The starting design is a 126-residue nanobody modelled against a glutaredoxin domain-containing protein from Fusobacteriales. All structures and changes in binding described here are computed, and none has been measured.

Target sequence: MPKVYGSMLCPDCIEAKEYFEKVNYKYEFVNITESMQNLKEFLALRDNRREFQEVKKFGYIGIPAILTDDNKIILGDEVLEVK

Starting nanobody: EVQLVESGGGLVQAGDSLRLSCTASGRTSSIFLVAWFRQAPGKEREFVSVIRWSGGPTDYADSVRGRFSISADSAKNTVYLQMNSLKPEDTAVYYCAVDEDSSSYRLYNEKQYAHWGQGTQVTVSS

Folding the sequences together gives this model.
Amino acid sequence: MPKVYGSMLCPDCIEAKEYFEKVNYKYEFVNITESMQNLKEFLALRDNRREFQEVKKFGYIGIPAILTDDNKIILGDEVLEVK
Amino acid sequence: EVQLVESGGGLVQAGDSLRLSCTASGRTSSIFLVAWFRQAPGKEREFVSVIRWSGGPTDYADSVRGRFSISADSAKNTVYLQMNSLKPEDTAVYYCAVDEDSSSYRLYNEKQYAHWGQGTQVTVSS
């Protein structure tokens, strides 16, 4: 099952959740603002995956982020294109 | 609330330069990014350039890279777009926009930007 890293404090994450419900995209939500463990899990991903290079350059958090079952990272506008 | 005012537009000839200004007021401490977009007649609004409000990283649309330069003067709460080697296809209304949300990487998407200026017209004659 894909993991979605995000927070309910993040408007883009709320938009993504609404889109996922609309298109019936199944996922496990990892809320990075609910525990230090979830935050560290996300930061390990963010610090090691090259897809986050521009995210880090501009100082973005990088959420919502999708980690697919086949180990791909989906960010930005592409989050609202999954099916 | 953040308010934005663009200035510096005008009518110029191809090859000329212009400098646009975007001055922010109100709750400017919340600003994360400032971008320029433009809309030519009959076209969709398109990304031009972006800068981190506190200074540092910039990016440009391919159509303007090498000709346009974005900069910020935090003491004046102002972002500048220096437009050199202007072409007729640069003719558009230029808008500045601010992003206060640091979470999602969508800096080319106009939906990322919560506050917009009124726009300033740039017309480049051949």

Numbering runs sequentially along each chain, with no antibody scheme applied. The binder's CDR3 makes most of the contacts. Its S102, S103 and S104 form backbone hydrogen bonds with the target loop I61–G62–I63. Binder R106 makes salt bridges with target D12, E15 and D77, while binder N109 hydrogen-bonds to D77.

Beside this acidic patch, the target's F58 and Y60 offer an aromatic surface, where a helix gives way to the loop. The binder covers it with F32 and L33 from CDR1, V50 and P57 from CDR2, and Y105 and L107 from CDR3. Each step mutates the working design, the best so far, and is compared with it.

## Step 1: L107F

With L107F, the binder is likely on par with the working design. The CDR3 leucine lies against both target rings, F58 and Y60, whereas phenylalanine reaches only F58. Binder S104 also loses its backbone hydrogen bond with target I63, and N109 its packing on target D77. The larger side chain seems tolerated without adding anything, and L107 stays.

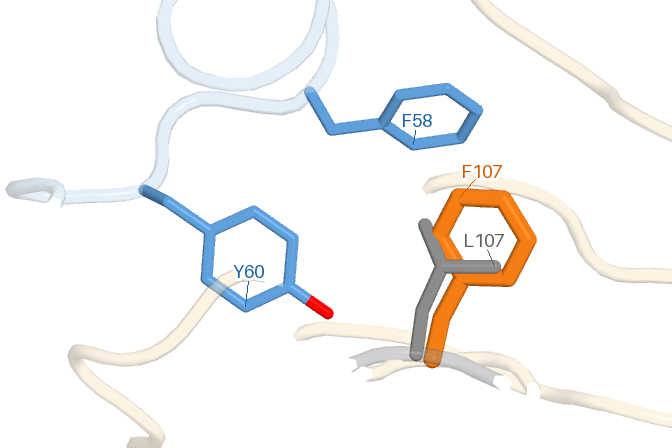
Binder L107F beside target F58 and Y60, with the old side chain in gray, the new one in orange and target residues in blue. Only one of the repeated predictions is pictured each time, with dashes for its possible hydrogen bonds; the text follows the consensus of the predictions, so the two can differ.

## Step 2: L33F + Y105D

If the binder takes L33F + Y105D, it is predicted to bind far less strongly. In the working design, L33 rests on target Y60, and Y105 on target E54, V55 and Y60. The mutant cannot be placed reliably, so its contacts are unknown. Aspartate would put a negative charge near E54 in place of a broad ring, and phenylalanine might crowd Y60. Either could be responsible, and both are dropped.

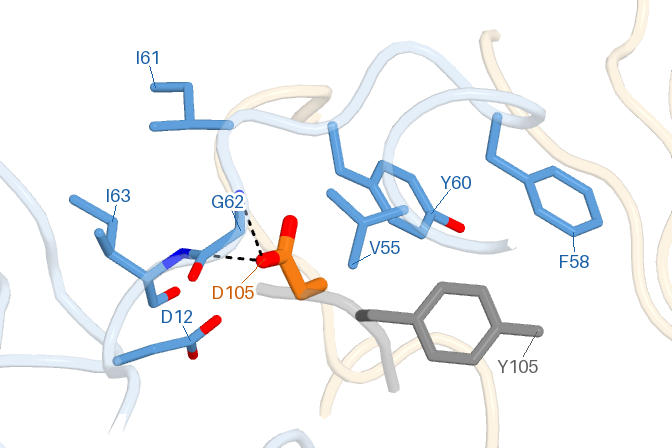
Binder Y105D, with target residues including V55, F58 and Y60.

## Step 3: S102Y + R106Y

For this binder, S102Y + R106Y is expected to hinder binding. Y102 keeps the backbone bond to target I61 and adds packing on Y60 and I61. Y106 lies against target G76 and D77, but the arginine's salt bridges to D12, E15 and D77 are gone. Losing that charge pairing is the likelier cause, though the mutations are not tested separately. Neither is kept.

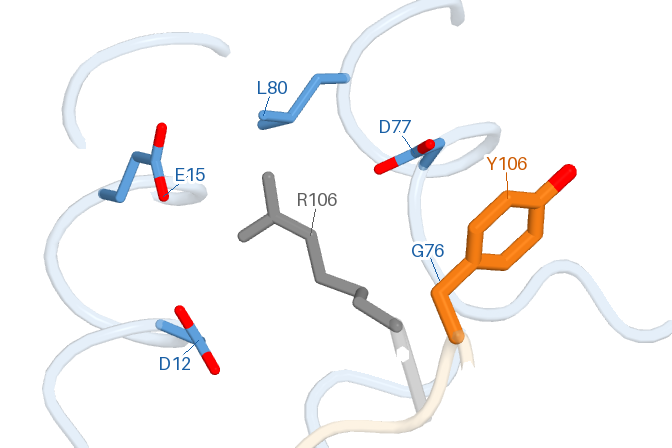
Binder R106Y among target D12, E15, G76, D77 and L80.

## Step 4: F32I

Under F32I, predicted affinity goes down. The CDR1 phenylalanine covers target G59 and Y60, while isoleucine only grazes Y60, and binder Y105 loses its own contact with that tyrosine. A flat ring probably fits this stretch of loop better than a short, branched side chain. The working design is unchanged.

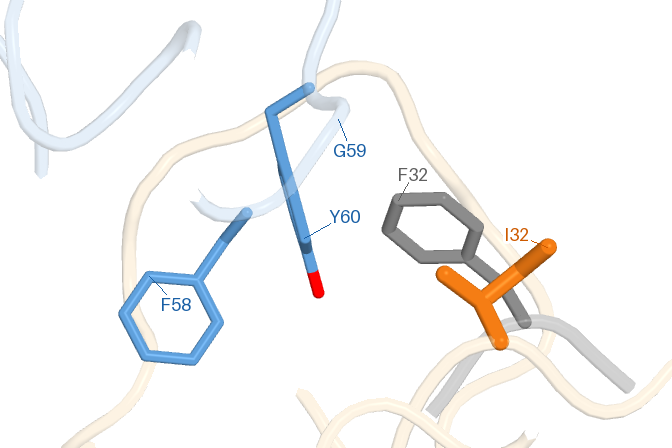
Binder F32I next to target F58, G59 and Y60.

## Step 5: F32H + L33A

Next is F32H + L33A, and modelled affinity improves. Histidine preserves the ring packing on target G59 and Y60 and adds a hydrogen bond to the backbone of F58, which a phenylalanine side chain cannot make. Alanine gives up most of the leucine's contact with Y60.

Elsewhere, binder R52 settles on target F58, D99 packs on target Y60, and S104 gains a hydrogen bond to the target's I63 backbone. The smaller residue 33 may let its neighbours move closer, but the credit belongs to the pair. Both mutations enter the working design.

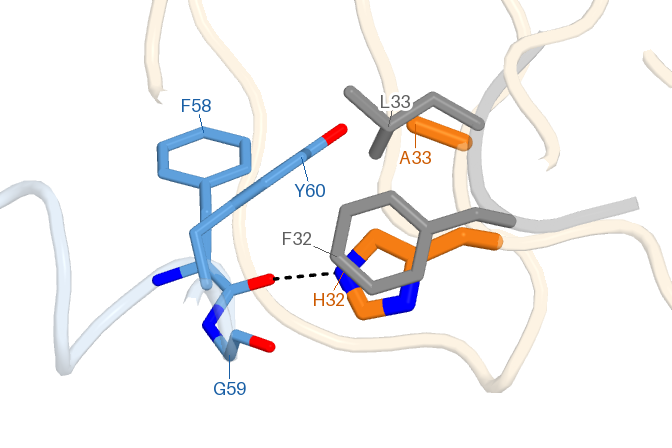
Binder F32H and L33A with target F58, G59 and Y60.

## Step 6: G56S

Assuming the binder acquires G56S, the complex is predicted to be about as stable as before. Neither residue at this CDR2 position makes a lasting contact with the target. Binder R52 picks up a hydrogen bond to the target's F58 backbone, with no evident benefit. Glycine stays.

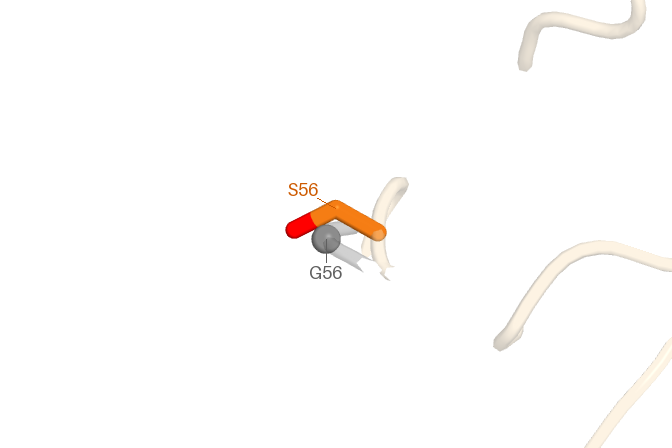
Binder G56S, with no target residue near enough to be drawn.

## Step 7: H32F + Q112R

With H32F + Q112R, the binder is likely looser than the working design. The restored phenylalanine touches only target Y60, giving up the histidine's bond to the F58 backbone and its packing on G59. In CDR3, R112 trades the glutamine's hydrogen bond to target Y60 for a salt bridge with D12.

Binder D99 also loses its packing on Y60, and S104 a hydrogen bond to the target's I63 backbone. These losses appear to outweigh the new salt bridge and the contacts gained by binder R52 and R106. The pair is discarded.

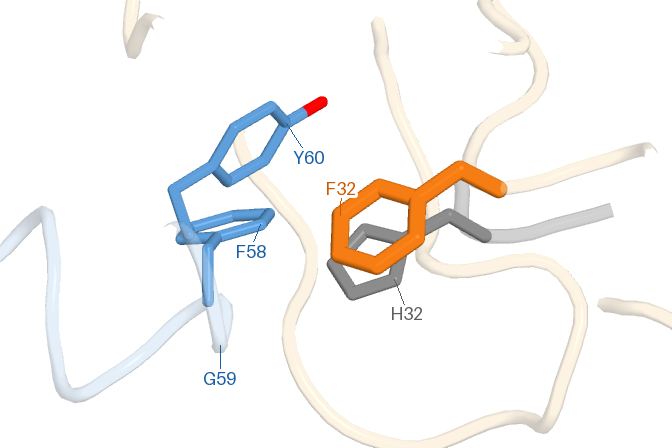
Binder H32F beside target F58, G59 and Y60.

## Step 8: H32I

If the binder takes H32I, it is expected to bind less strongly. Isoleucine packs on target Y60 but misses G59 and cannot hydrogen-bond to the F58 backbone. Binder R52 gains a bond to that backbone, while Q112 loses its bond to Y60. This single mutation shows that the prediction prefers histidine here, plausibly for combining a ring with polar nitrogens. H32 stays.

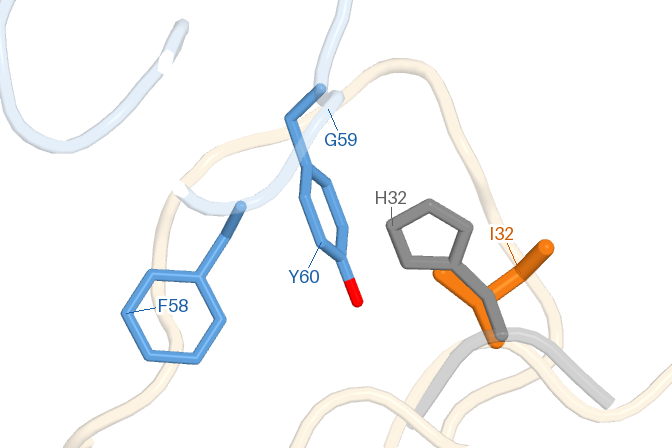
Binder H32I facing target F58, G59 and Y60.

## Step 9: S102R

For this binder, S102R is predicted to be roughly neutral. In the working design, serine now only brushes target Y60. Arginine recovers the backbone bond with target I61, but binder Q112 loses its bond to Y60. The long, charged side chain finds no partner of its own, and it is not kept.

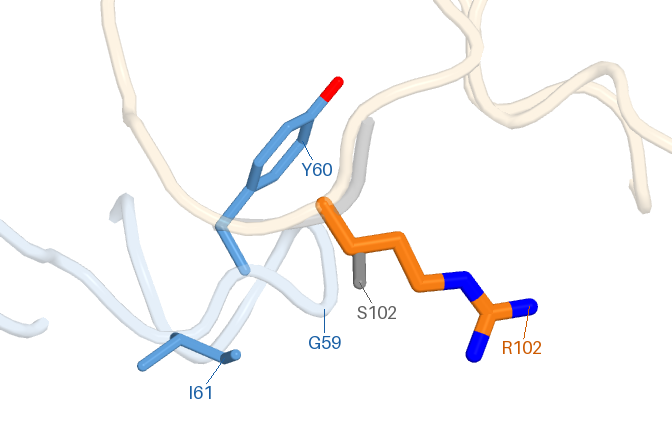
Binder S102R along target G59, Y60 and I61.

## Step 10: S102N + L107R

Under S102N + L107R, computed affinity holds about steady. N102 also restores the backbone bond with target I61, while R107 abandons the leucine's packing on F58 and Y60. Binder R106 gains packing on target D77, and Q112 again loses its bond. Gains and losses may cancel, or L107 may matter less than its contacts suggest. Neither mutation is carried forward.

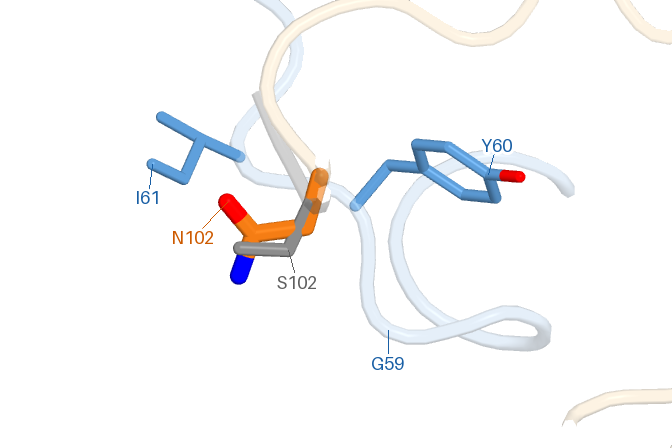
Binder S102N near target G59, Y60 and I61.

## Step 11: D101N

Next is D101N, and predicted affinity is essentially maintained. This CDR3 aspartate sits near the like-charged target D12 in the starting design but has no consistent contact in the working design. Neutral asparagine hydrogen-bonds to D12, while binder Q112 loses its bond to target Y60. The exchange brings no net gain, so D101 remains.

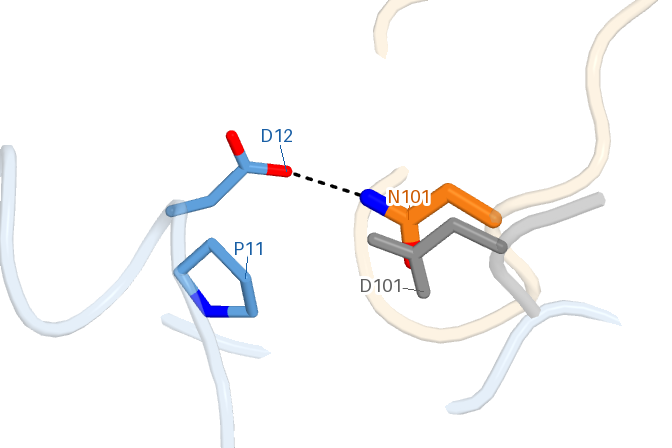
Binder D101N with target P11 and D12.

## Step 12: H32I + T58W

Assuming the binder acquires H32I + T58W, the complex is modelled as about equally stable. I32 shifts the contacts as it does in step 8. In CDR2, binder T58 skims target F58, and tryptophan only skims target K57 and F58. Since H32I alone is unfavourable, the tryptophan seems to compensate, but these faint contacts do not explain how. The pair is not adopted.

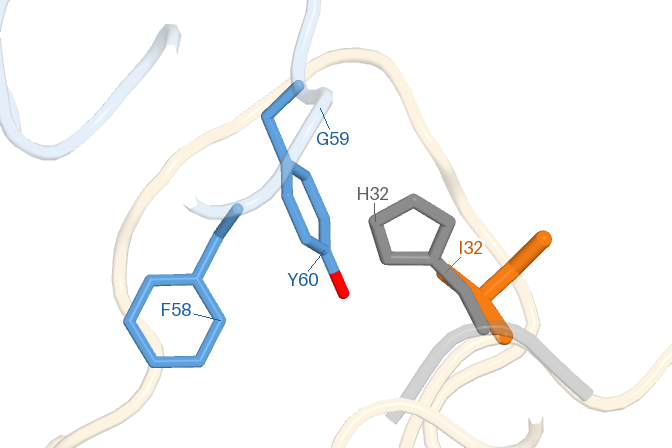
Binder H32I alongside target F58, G59 and Y60.

## Step 13: D99S + Y105R

With D99S + Y105R, the binder is likely far looser than the working design. Binder D99 hydrogen-bonds to and packs on target Y60, while Y105 spans target E54, V55, F58 and Y60. The mutant has no dependable placement from which to read new contacts. Both replacements of Y105 by a charged residue accompany a large predicted loss, suggesting that the ring is an anchor, although each comes with a second mutation. D99 and Y105 stay.

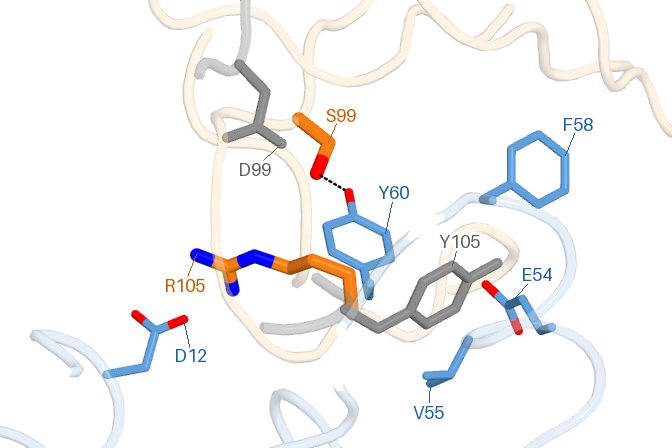
Binder Y105R and D99S with target D12, E54, V55, F58 and Y60.

## Step 14: P57A + S102P

If the binder takes P57A + S102P, it is predicted to bind more strongly. Binder A57 keeps the proline's packing on target K57 and F58. P102 turns a glancing contact with target Y60 into packing and forms the backbone bond with I61, although binder Q112 loses its bond to Y60.

Arginine and asparagine at 102 restore the I61 bond without a gain, so that bond alone is an unlikely explanation. Proline may hold CDR3 in a suitable shape, or alanine may relax CDR2. The pair joins the working design.

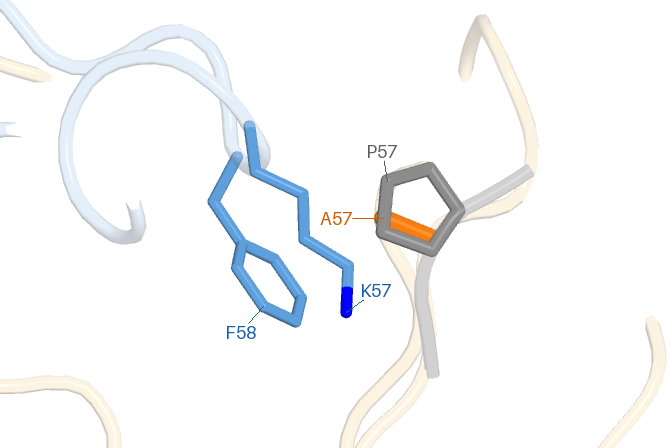
Binder P57A against target K57 and F58.

## Step 15: D59W + S103Q

For this binder, D59W + S103Q is expected to weaken binding. Binder W59 packs on target F58, which the aspartate hardly reaches. Q103 keeps the backbone bonds with target G62 and I63 and adds packing on C10 and I61. The added contacts do not account for the decline, though either larger side chain could introduce strain. Both are dropped.

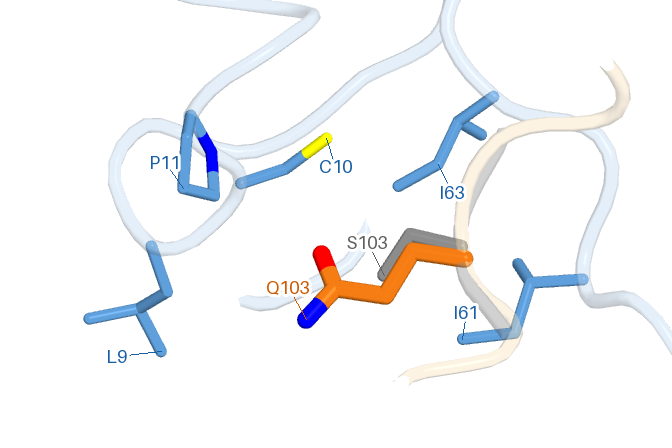
Binder S103Q among target L9, C10, P11, I61 and I63.

## Step 16: R106H

Under R106H, predicted affinity falls. Histidine hydrogen-bonds to target D12 and D77 and packs on G76 and D77, but makes no salt bridges and no longer reaches E15. Near target F58, binder D59 gains packing and Y105 loses it. Together with step 3, this suggests that the acidic patch needs arginine's reach and positive charge, which a shorter, mostly neutral ring cannot supply. R106 stays.

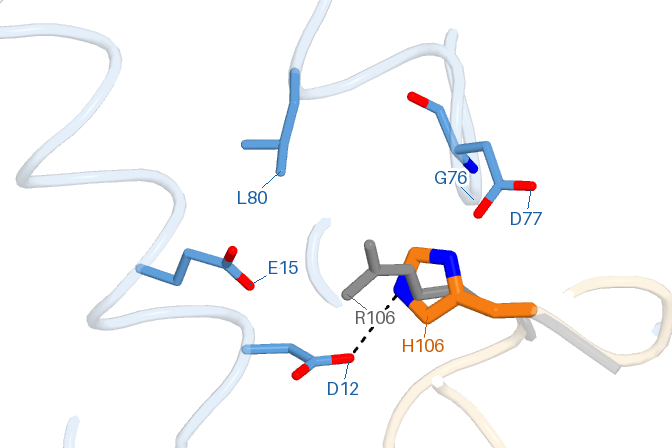
Binder R106H with target D12, E15, G76, D77 and L80.

## Step 17: Q112K

Next is Q112K, and computed affinity improves. Glutamine and lysine both make only marginal contact with target D12 and Y60. Binder S103 gains packing on target C10 and I63, while P102 loses its packing on Y60 and S104 a hydrogen bond to the target's I63 backbone.

Direct contacts do not explain the gain. Longer-range attraction to the acidic patch is possible, although arginine here, paired with H32F, accompanies a loss in step 7. K112 enters the working design.

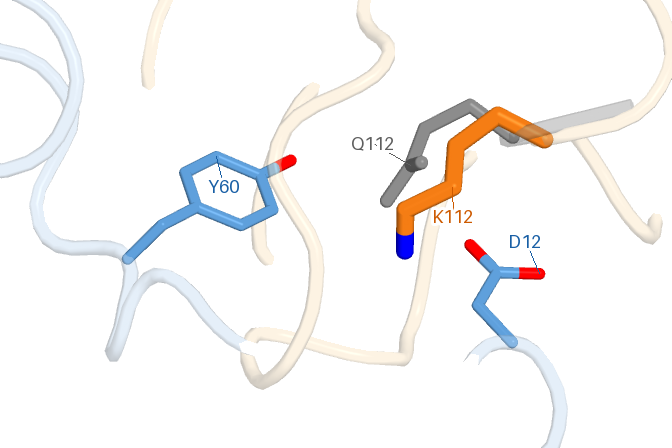
Binder Q112K near target D12 and Y60.

## Step 18: S54D

Assuming the binder acquires S54D, the complex is expected to be about as stable as before. Neither side chain at this CDR2 position engages the target, which probably makes the added charge tolerable. Binder R52 loses its bond to the target's F58 backbone at no clear cost. Serine is retained.

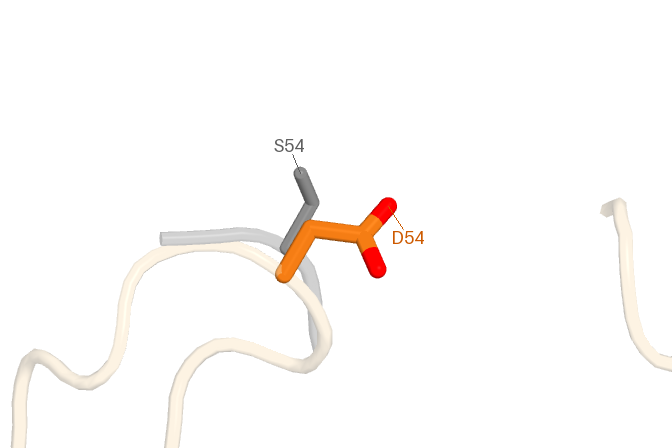
Binder S54D, with no target residue within drawing range.

## Step 19: A114S

With A114S, the binder is likely on par with the working design. This position lies near the end of CDR3, and neither residue holds a contact with the target, so the added hydroxyl has no partner there. Alanine stays.

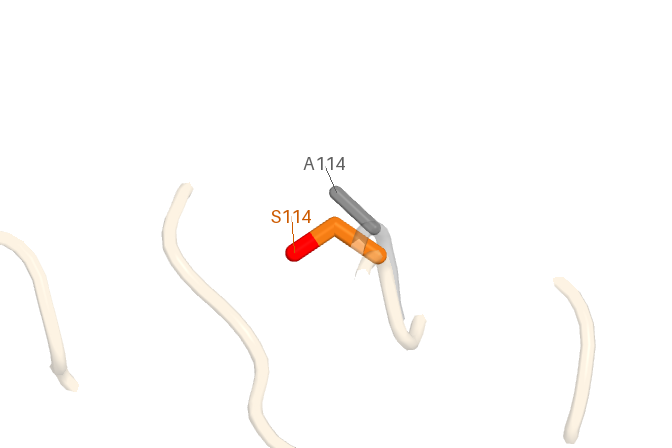
Binder A114S, with no target residue close enough to appear.

## The final design

The best design overall comes from step 17 and carries F32H + L33A + P57A + S102P + Q112K. It is predicted to bind far more strongly than the starting nanobody, and its interface is modelled with confidence.

Final nanobody: EVQLVESGGGLVQAGDSLRLSCTASGRTSSIHAVAWFRQAPGKEREFVSVIRWSGGATDYADSVRGRFSISADSAKNTVYLQMNSLKPEDTAVYYCAVDEDPSSYRLYNEKKYAHWGQGTQVTVSS

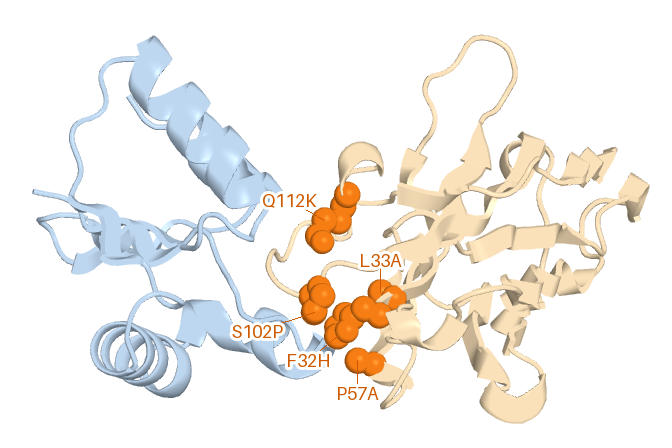
The whole final complex, with the target in pale blue, the binder in pale orange and the side chains that differ from the start as orange spheres.

## What this target wants

Around target F58, G59 and Y60, the predictions favor rings and polar groups working together. Binder H32 packs on the loop and hydrogen-bonds to its backbone, Y105 spreads across the aromatic surface, and D99 bonds to Y60. Binder V50, R52, A57 and L107 complete the cover over F58, with alanine sufficient at 33 when paired with H32.

Along target I61–I63, they favor backbone pairing from binder positions 102 and 103, with proline and serine in the best design. At target D12, E15 and D77, they favor a long, positive side chain, R106, supported by hydrogen bonds from binder S104 and N109 and with lysine at 112 on the periphery.

The predictions argue against a neutral ring at binder position 106, isoleucine alone at 32 and, less certainly, a charged replacement for Y105. Added bulk at binder 59 and 103 together is also disfavoured despite its extra contacts, while the changes tried at 54, 56 and 114, away from the target, offer no predicted gain.